Designing a nanobody against a rhodanese-like domain from Burkholderiales

The chemical problem at this site is that small, nonpolar residues sit right beside charged ones. The target, a rhodanese-like domain-containing protein from Burkholderiales, offers a patch of helix and loop where proline, alanine and glycine lie among acidic and basic side chains. A binder has to cover that patch while giving any polar group it buries a replacement for the water it loses.

The structures and binding changes described here are a computer model's predictions, not laboratory observations.

The target sequence is: MTRISAKEAQQLQAQGAVVVDTRTEKEFKAKRIRGAVLAAYMEKSLKDVAFNAAQDDFQAFDKVSLDKTKPVIFACNGAECWKSYKAAKVAAAKGFKSVYWLRGGLPEWDAGGLPTEGG

The starting nanobody sequence is: QVQLVETGGGLVQAGGSLRLSCAASGSTYSIYAMGWFRQAPGKEREFVATILWDDGGTYYADSVKGRFTISRDNGKNMVYLQMHSLKPEDTAIYYCAAYVRLSSYDYSGKIYWGQGTQVTVSS

Co-folded model of the target and the binder:
Amino acid sequence: MTRISAKEAQQLQAQGAVVVDTRTEKEFKAKRIRGAVLAAYMEKSLKDVAFNAAQDDFQAFDKVSLDKTKPVIFACNGAECWKSYKAAKVAAAKGFKSVYWLRGGLPEWDAGGLPTEGG
Amino acid sequence: QVQLVETGGGLVQAGGSLRLSCAASGSTYSIYAMGWFRQAPGKEREFVATILWDDGGTYYADSVKGRFTISRDNGKNMVYLQMHSLKPEDTAIYYCAAYVRLSSYDYSGKIYWGQGTQVTVSS
């Protein structure tokens, strides 16, 4: 997986990449990256690069039914939110070919003046 | 809980330069970005530039790219907007903004605003 900025995420989205919001449904409805799809990552595993994905529930991602050959971008609430990192690792293990991690999440996107939805 | 004070506005001829400053005080530990917006007469407030606190990444509106530079000091509570090649269209009240995270788990976040400083660019 590749770490990207919000500016790079916008460019990829314009070329067909899908932004996956890994936060809760409540957070998604209140404010989100424009065009993002929700796949809530239910985190129980430790905040560690060697996390045990089997402890977590990411079935929501399977229900989005994305094409594994197309780019996918995972986002959360910024650097302290592990959900987007863990989601990106899980997607790569599932055979997604181009996996991106927007580490700054919605906060970076919003502060960068990029378009949001919700409310 | 965050107070923002802008300085550096004024009257300048087209092609000229100005440097805006903004000082943040109060409960500043949760600031994750600071930036500038502007509002011209009869228009909505529009994004100008921001700088991220963690890595210093910068974002600019297309209308100011190459002419304006946002920066911060090492203390992380001051931001500057260096404006060059000013145009009459840059005439506006410039507002400092601070993006504050309410908690590590809640991005309901709040934007704090300064009172604004007038920039007037004469032709």

Numbering runs sequentially along each chain and follows no antibody scheme. Every edit is in the binder, and each candidate is compared with the parent sequence, meaning the best design up to that point.

Taken alone, the Asp55→Glu variant may well bind the target far less tightly than the parent sequence. Asp55, in CDR2, only grazes the target's Arg3. Glutamate keeps the charge and adds one methylene, yet the model can no longer place the binder reliably. So faint a contact does not explain so large an effect.

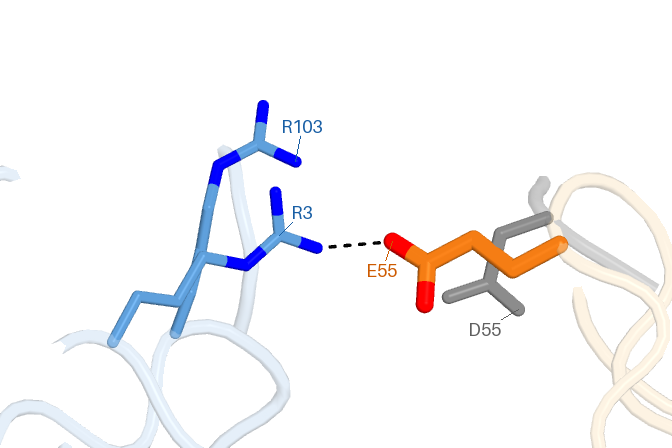
Asp55→Glu near the target's Arg3 and Arg103, with the old side chain gray, the new one orange and target residues blue, as in all the close-ups. These views use one predicted model apiece and draw its polar contacts as dashes; some don't hold up in repeat predictions, and the text doesn't count them.

The computed verdict on Tyr105→Ser is strongly detrimental. In the parent sequence this CDR3 tyrosine rests against the target's Lys47, while the serine candidate has no dependable binding mode. Serine keeps a hydroxyl but gives up the ring, so the likely loss is a broad surface that can lie along a lysine side chain.

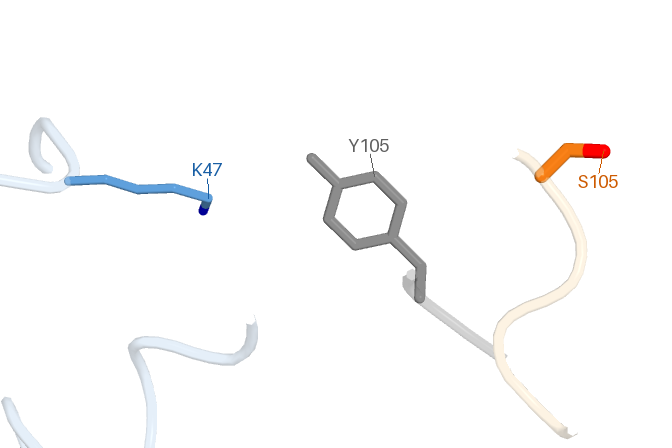
Tyr105→Ser laid onto the earlier pose, beside the target's Lys47.

The predicted effect of Thr50→Phe on binding is sharply negative. Thr50, in CDR2, sits against the target's Ala111 and hydrogen-bonds to its backbone. With phenylalanine, no convincing complex emerges. The edit removes the hydroxyl and adds a bulky ring at close quarters, and this candidate cannot separate the two effects.

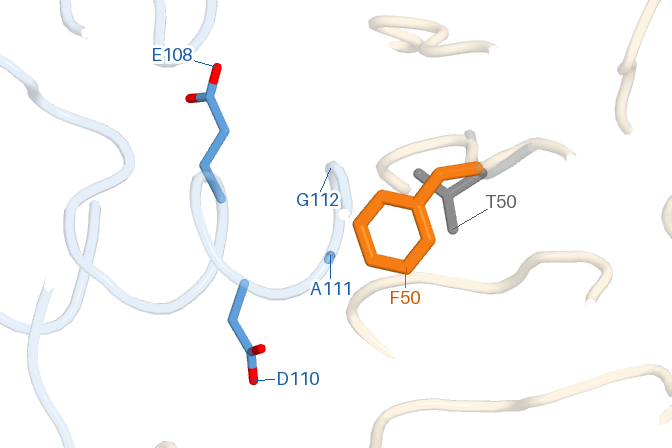
Thr50→Phe laid onto the earlier pose, with the target's Glu108, Asp110, Ala111 and Gly112.

Where Tyr32→Trp is made, the binder's modelled affinity falls steeply. Tyr32, in CDR1, lies on the target's Pro107, a familiar pairing of an aromatic face with a proline ring. Tryptophan could offer the same chemistry, but the binder's placement becomes uncertain, perhaps because the fused rings are too large for the space.

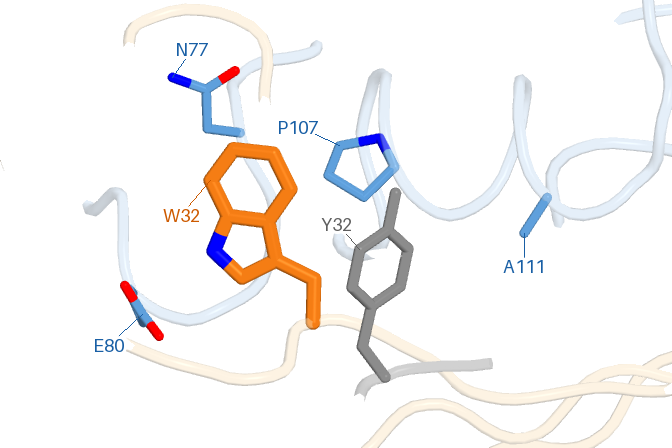
Tyr32→Trp with the target's Asn77, Glu80, Pro107 and Ala111.

On its own, Thr50→Val is expected to bind much more weakly than the parent sequence. Valine is nearly the shape of threonine, with a methyl in place of the hydroxyl, so it cannot make the hydrogen bond to the backbone of the target's Ala111. Again the model finds no trustworthy arrangement. Since valine and phenylalanine both lack the hydroxyl, that bond is the simplest explanation for both results.

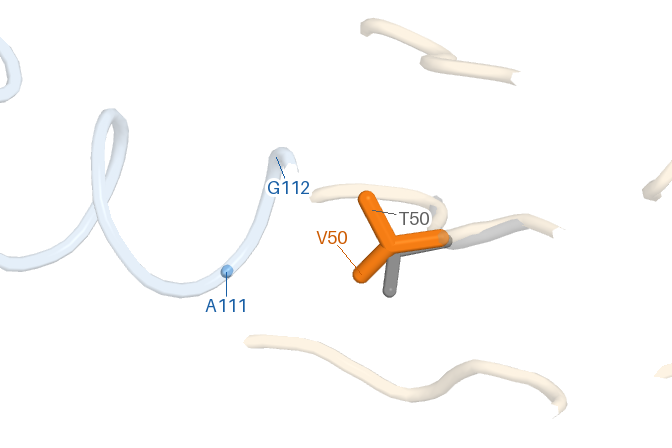
Thr50→Val laid onto the earlier pose, next to the target's Ala111 and Gly112.

For Tyr59→Phe, the model's verdict is severely detrimental. Tyr59, in CDR2, contacts the target's Ala6, Lys7, Glu108 and Gly112, and hydrogen-bonds to Glu108. Phenylalanine lacks only the hydroxyl, yet the complex is no longer predicted with confidence. A carboxylate is costly to cover without a donor, which suggests that the hydroxyl is what makes a ring acceptable here.

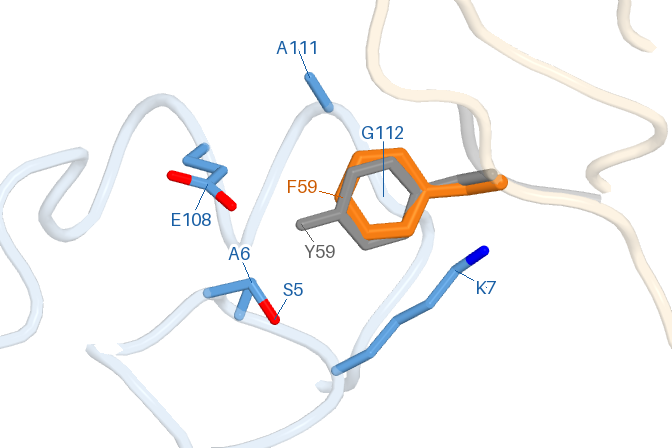
Tyr59→Phe among the target's Ala6, Lys7, Glu108 and Gly112.

The effect of Ala33→Met on modelled binding is heavily negative. Ala33, in CDR1, just brushes the target's Ala111, and the methionine candidate settles into no clear position. A light contact can look like room to grow, but there is probably too little space for a long side chain.

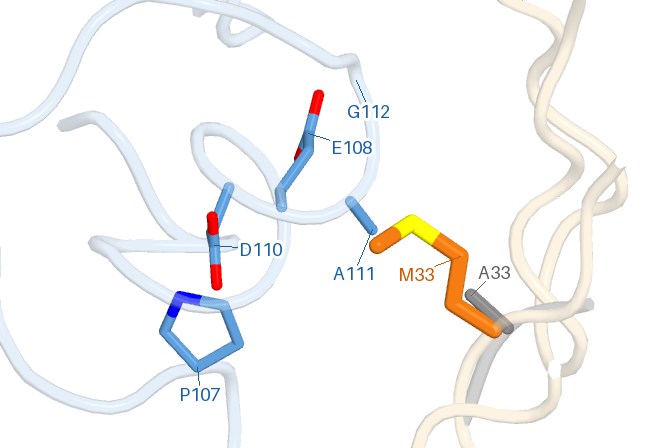
Ala33→Met laid onto the earlier pose, near the target's Pro107, Glu108, Asp110 and Ala111.

With Tyr32→Phe, predicted affinity climbs. Phenylalanine lies on the target's Pro107 just as tyrosine does, while elsewhere the binder's Arg101 loses its hydrogen bond to the backbone of the target's Asn77. Those contacts do not account for the gain. One possibility is that the tyrosine hydroxyl, which has no apparent partner, costs something to bury. Phe32 is carried forward into the parent sequence.

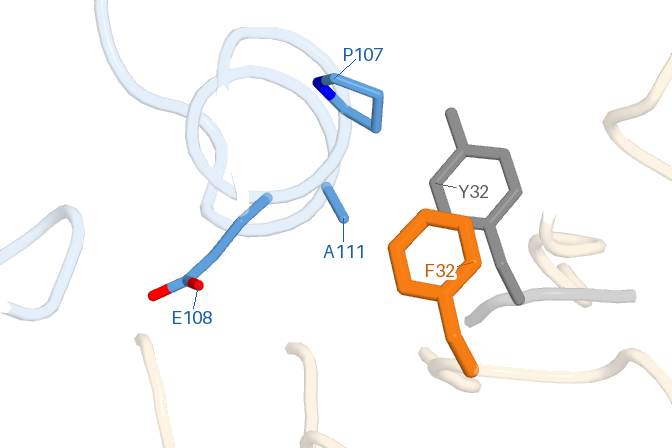
Tyr32→Phe with the target's Pro107, Glu108 and Ala111.

Taken alone, Phe32→Asn is predicted to bind far less tightly than the parent sequence. The ring covering the target's Pro107 gives way to a short polar amide, and the model cannot dock the result with any certainty. A proline ring offers no hydrogen-bonding partner, so asparagine presumably gains nothing for the nonpolar contact it gives up.

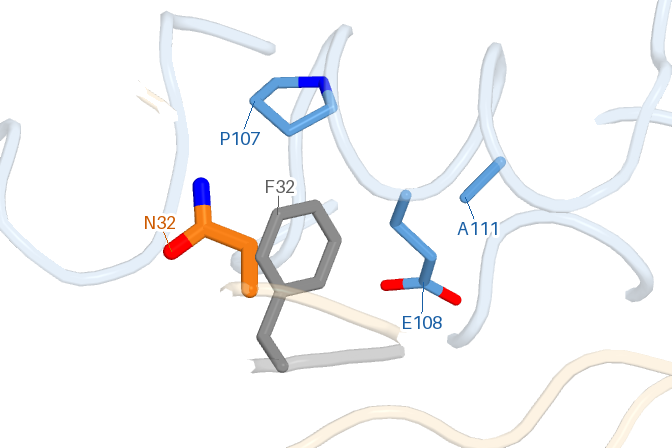
Phe32→Asn with the target's Pro107, Glu108 and Ala111.

The computed verdict on Tyr59→Leu is very unfavorable. In this parent sequence Tyr59 touches the target's Ala6, Lys7 and Gly112, and hydrogen-bonds to Glu108 and the backbone of Lys7. Leucine has neither the flat ring nor the hydroxyl, and it leaves the binding mode unresolved. Together with the phenylalanine result, this implies that nonpolar bulk is not enough here.

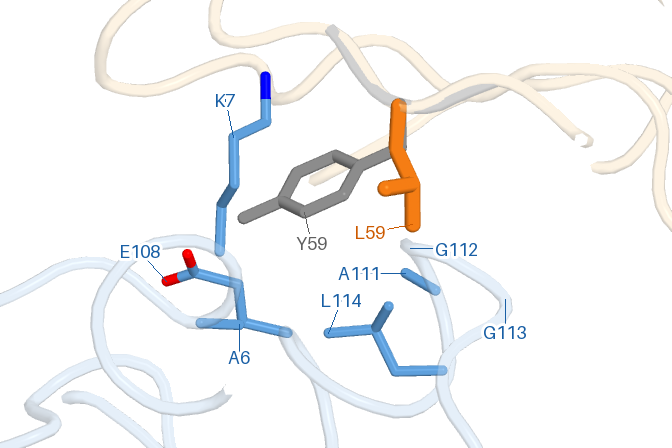
Tyr59→Leu laid onto the earlier pose, with the target's Ala6, Lys7, Glu108 and Gly112.

The predicted effect of Tyr107→Arg on binding is roughly neutral. The binder's Tyr107, in CDR3, rests on the target's Pro107 and Asp110 and hydrogen-bonds to the latter. Arginine instead lies against the target's Glu27 and forms a salt bridge with it, but also comes near the like charge of the target's Lys83. The new attraction seems only to offset that repulsion and the lost contacts, so the parent sequence keeps tyrosine.

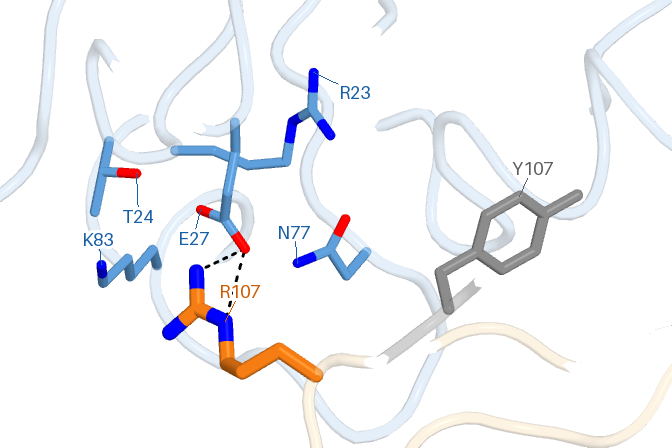
Tyr107→Arg with the old binder laid onto the new pose, showing the target's Arg23, Glu27, Asn77 and Lys83.

Where Tyr99→Arg is made, computed affinity rises. Tyr99, in CDR3, simply rests on the target's Ala111. Arginine keeps that contact and also reaches the target's Asp110, lying against it, forming a salt bridge and hydrogen-bonding to its backbone. The binder's Tyr59 gains a bond to the backbone of the target's Ala6 as well. Arginine probably suits this spot because its stalk preserves the packing while its charged tip adds polar partners. Arg99 joins Phe32 in the parent sequence.

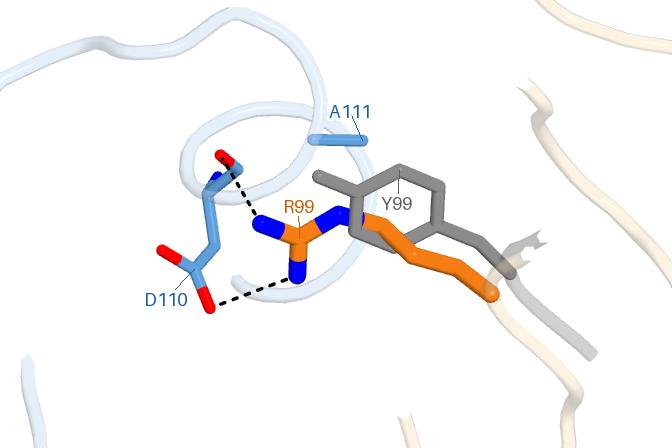
Tyr99→Arg with the target's Asp110 and Ala111.

By itself, Asp106→Tyr may well bind the target more tightly than the parent sequence. The binder's Asp106, in CDR3, hardly reaches the target's Glu27, whereas tyrosine settles against it. The edit plausibly helps both by removing a negative charge near another and by adding contact surface. That appears to outweigh the loss of contact between the binder's Ser104 and the target's Glu80. Tyr106 is carried forward.

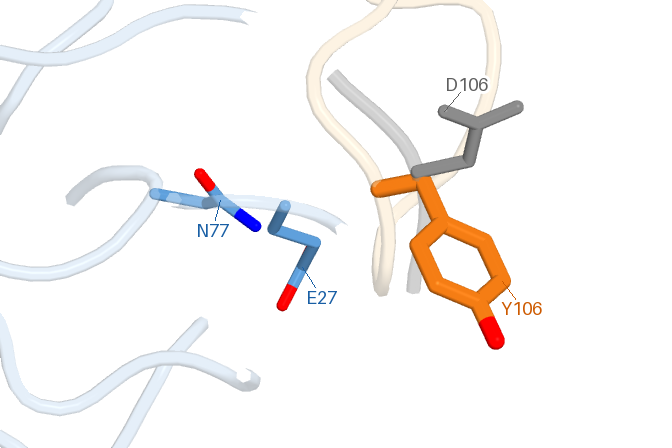
Asp106→Tyr with the target's Glu27 and Asn77.

The model judges Phe32→Asp to be highly detrimental. The ring on the target's Pro107 is gone, and no credible complex is found. Aspartate is short and charged, a poor cover for proline, and the target's nearby Glu108 may repel it. Across all the variants at this position, the apparent preference is for a single nonpolar ring.

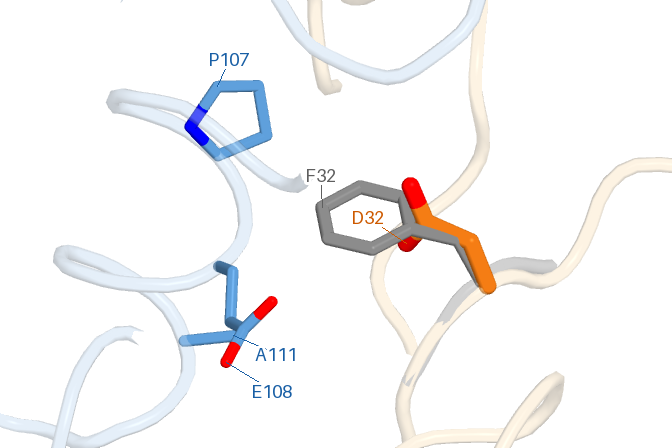
Phe32→Asp laid onto the earlier pose, near the target's Pro107, Glu108 and Ala111.

The effect of Tyr107→Lys on predicted binding is negative. The binder's Tyr107 now contacts the target's Asn77, Leu106, Pro107 and Asp110, with a hydrogen bond to Asp110. Lysine merely skims the target's Ala30. The binder also loses Tyr59's bond to the backbone of the target's Ala6 and Tyr106's contact with the target's Glu27. Unlike arginine earlier, lysine finds no salt bridge in compensation, which may explain the difference, although the two edits are made in different parent sequences.

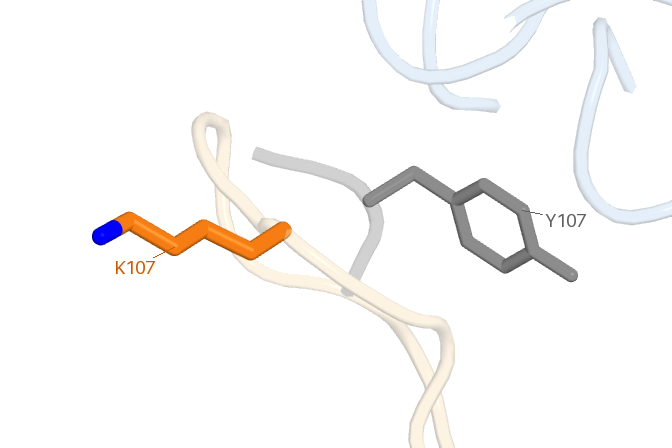
Tyr107→Lys with the old binder laid onto the new pose, and no target residue near enough to draw.

With Asp54→Trp, modelled affinity is essentially preserved. Asp54, in CDR2, has only a glancing contact with the target's Arg103, while tryptophan leans on the target's Glu108. Such different side chains doing equally well suggests a tolerant position at the rim, where extra contact brings no net gain. Asp54 stays.

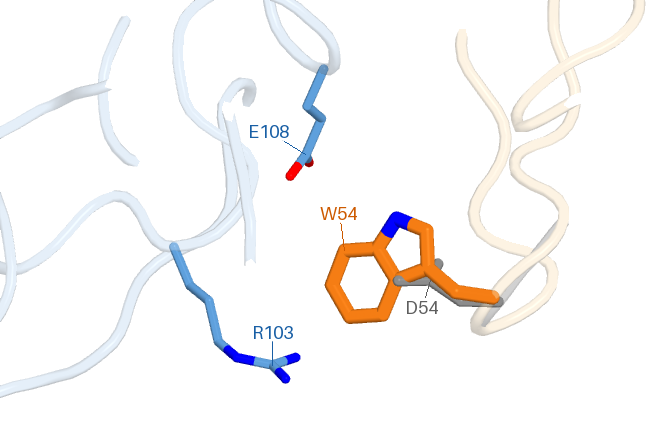
Asp54→Trp with the target's Arg103 and Glu108.

Taken alone, Leu52→Gly is expected to bind far more weakly than the parent sequence. Leu52, in CDR2, presses against the target's Glu108, and without it the model cannot fix the binder's position. Glycine removes the whole side chain and makes the backbone more flexible, so a gap at the interface, a looser loop or both could be responsible.

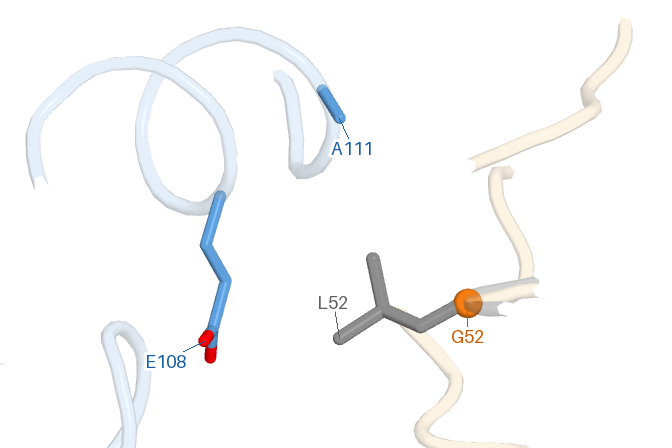
Leu52→Gly laid onto the earlier pose, beside the target's Glu108 and Ala111.

The best design overall carries Tyr32→Phe, Tyr99→Arg and Asp106→Tyr. It is predicted to bind far better than the starting nanobody, and its interface is modelled with confidence.

Its sequence is: QVQLVETGGGLVQAGGSLRLSCAASGSTYSIFAMGWFRQAPGKEREFVATILWDDGGTYYADSVKGRFTISRDNGKNMVYLQMHSLKPEDTAIYYCAARVRLSSYYYSGKIYWGQGTQVTVSS

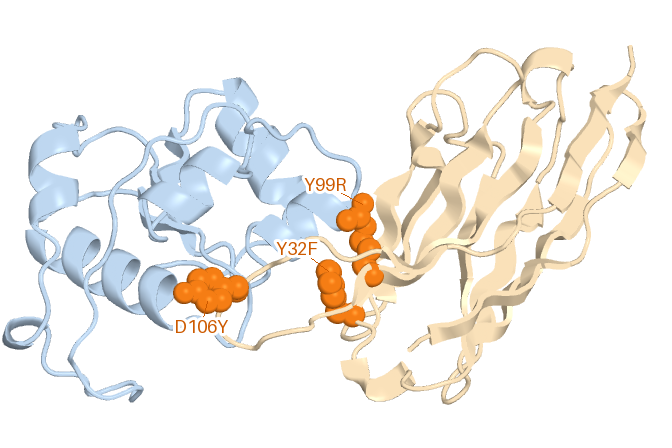
The whole final complex, with the target pale blue, the binder pale orange and the side chains that differ from the start as orange spheres.

What the predictions favor against this target is a close fit over its stretch from Pro107 to Gly113, with polar groups placed where they have partners. On the binder, that means a single nonpolar ring at position 32 for the target's Pro107, and a small hydroxyl-bearing residue at 50 for the backbone of the target's Ala111. It also means tyrosine at 59, bonding to the target's Glu108 and the backbone of Ala6 and Lys7, and leucine at 52 against that same glutamate. The framework residue Phe47 covers the target's Gly112 and Gly113, although no candidate tests it.

In CDR3, the predictions favor arginine at 99 to pair with the target's Asp110, and tyrosine over aspartate at 106 beside the target's Glu27. Tyrosine is also preferred to serine at 105 and to lysine at 107, where arginine comes out about even. They argue against removing the hydroxyls at 50 and 59, putting a larger ring or a small polar group at 32, placing a long side chain at 33, stripping the side chain from 52, or lengthening Asp55. Added charge or surface is predicted to pay where it finds a partner while keeping the position's existing packing.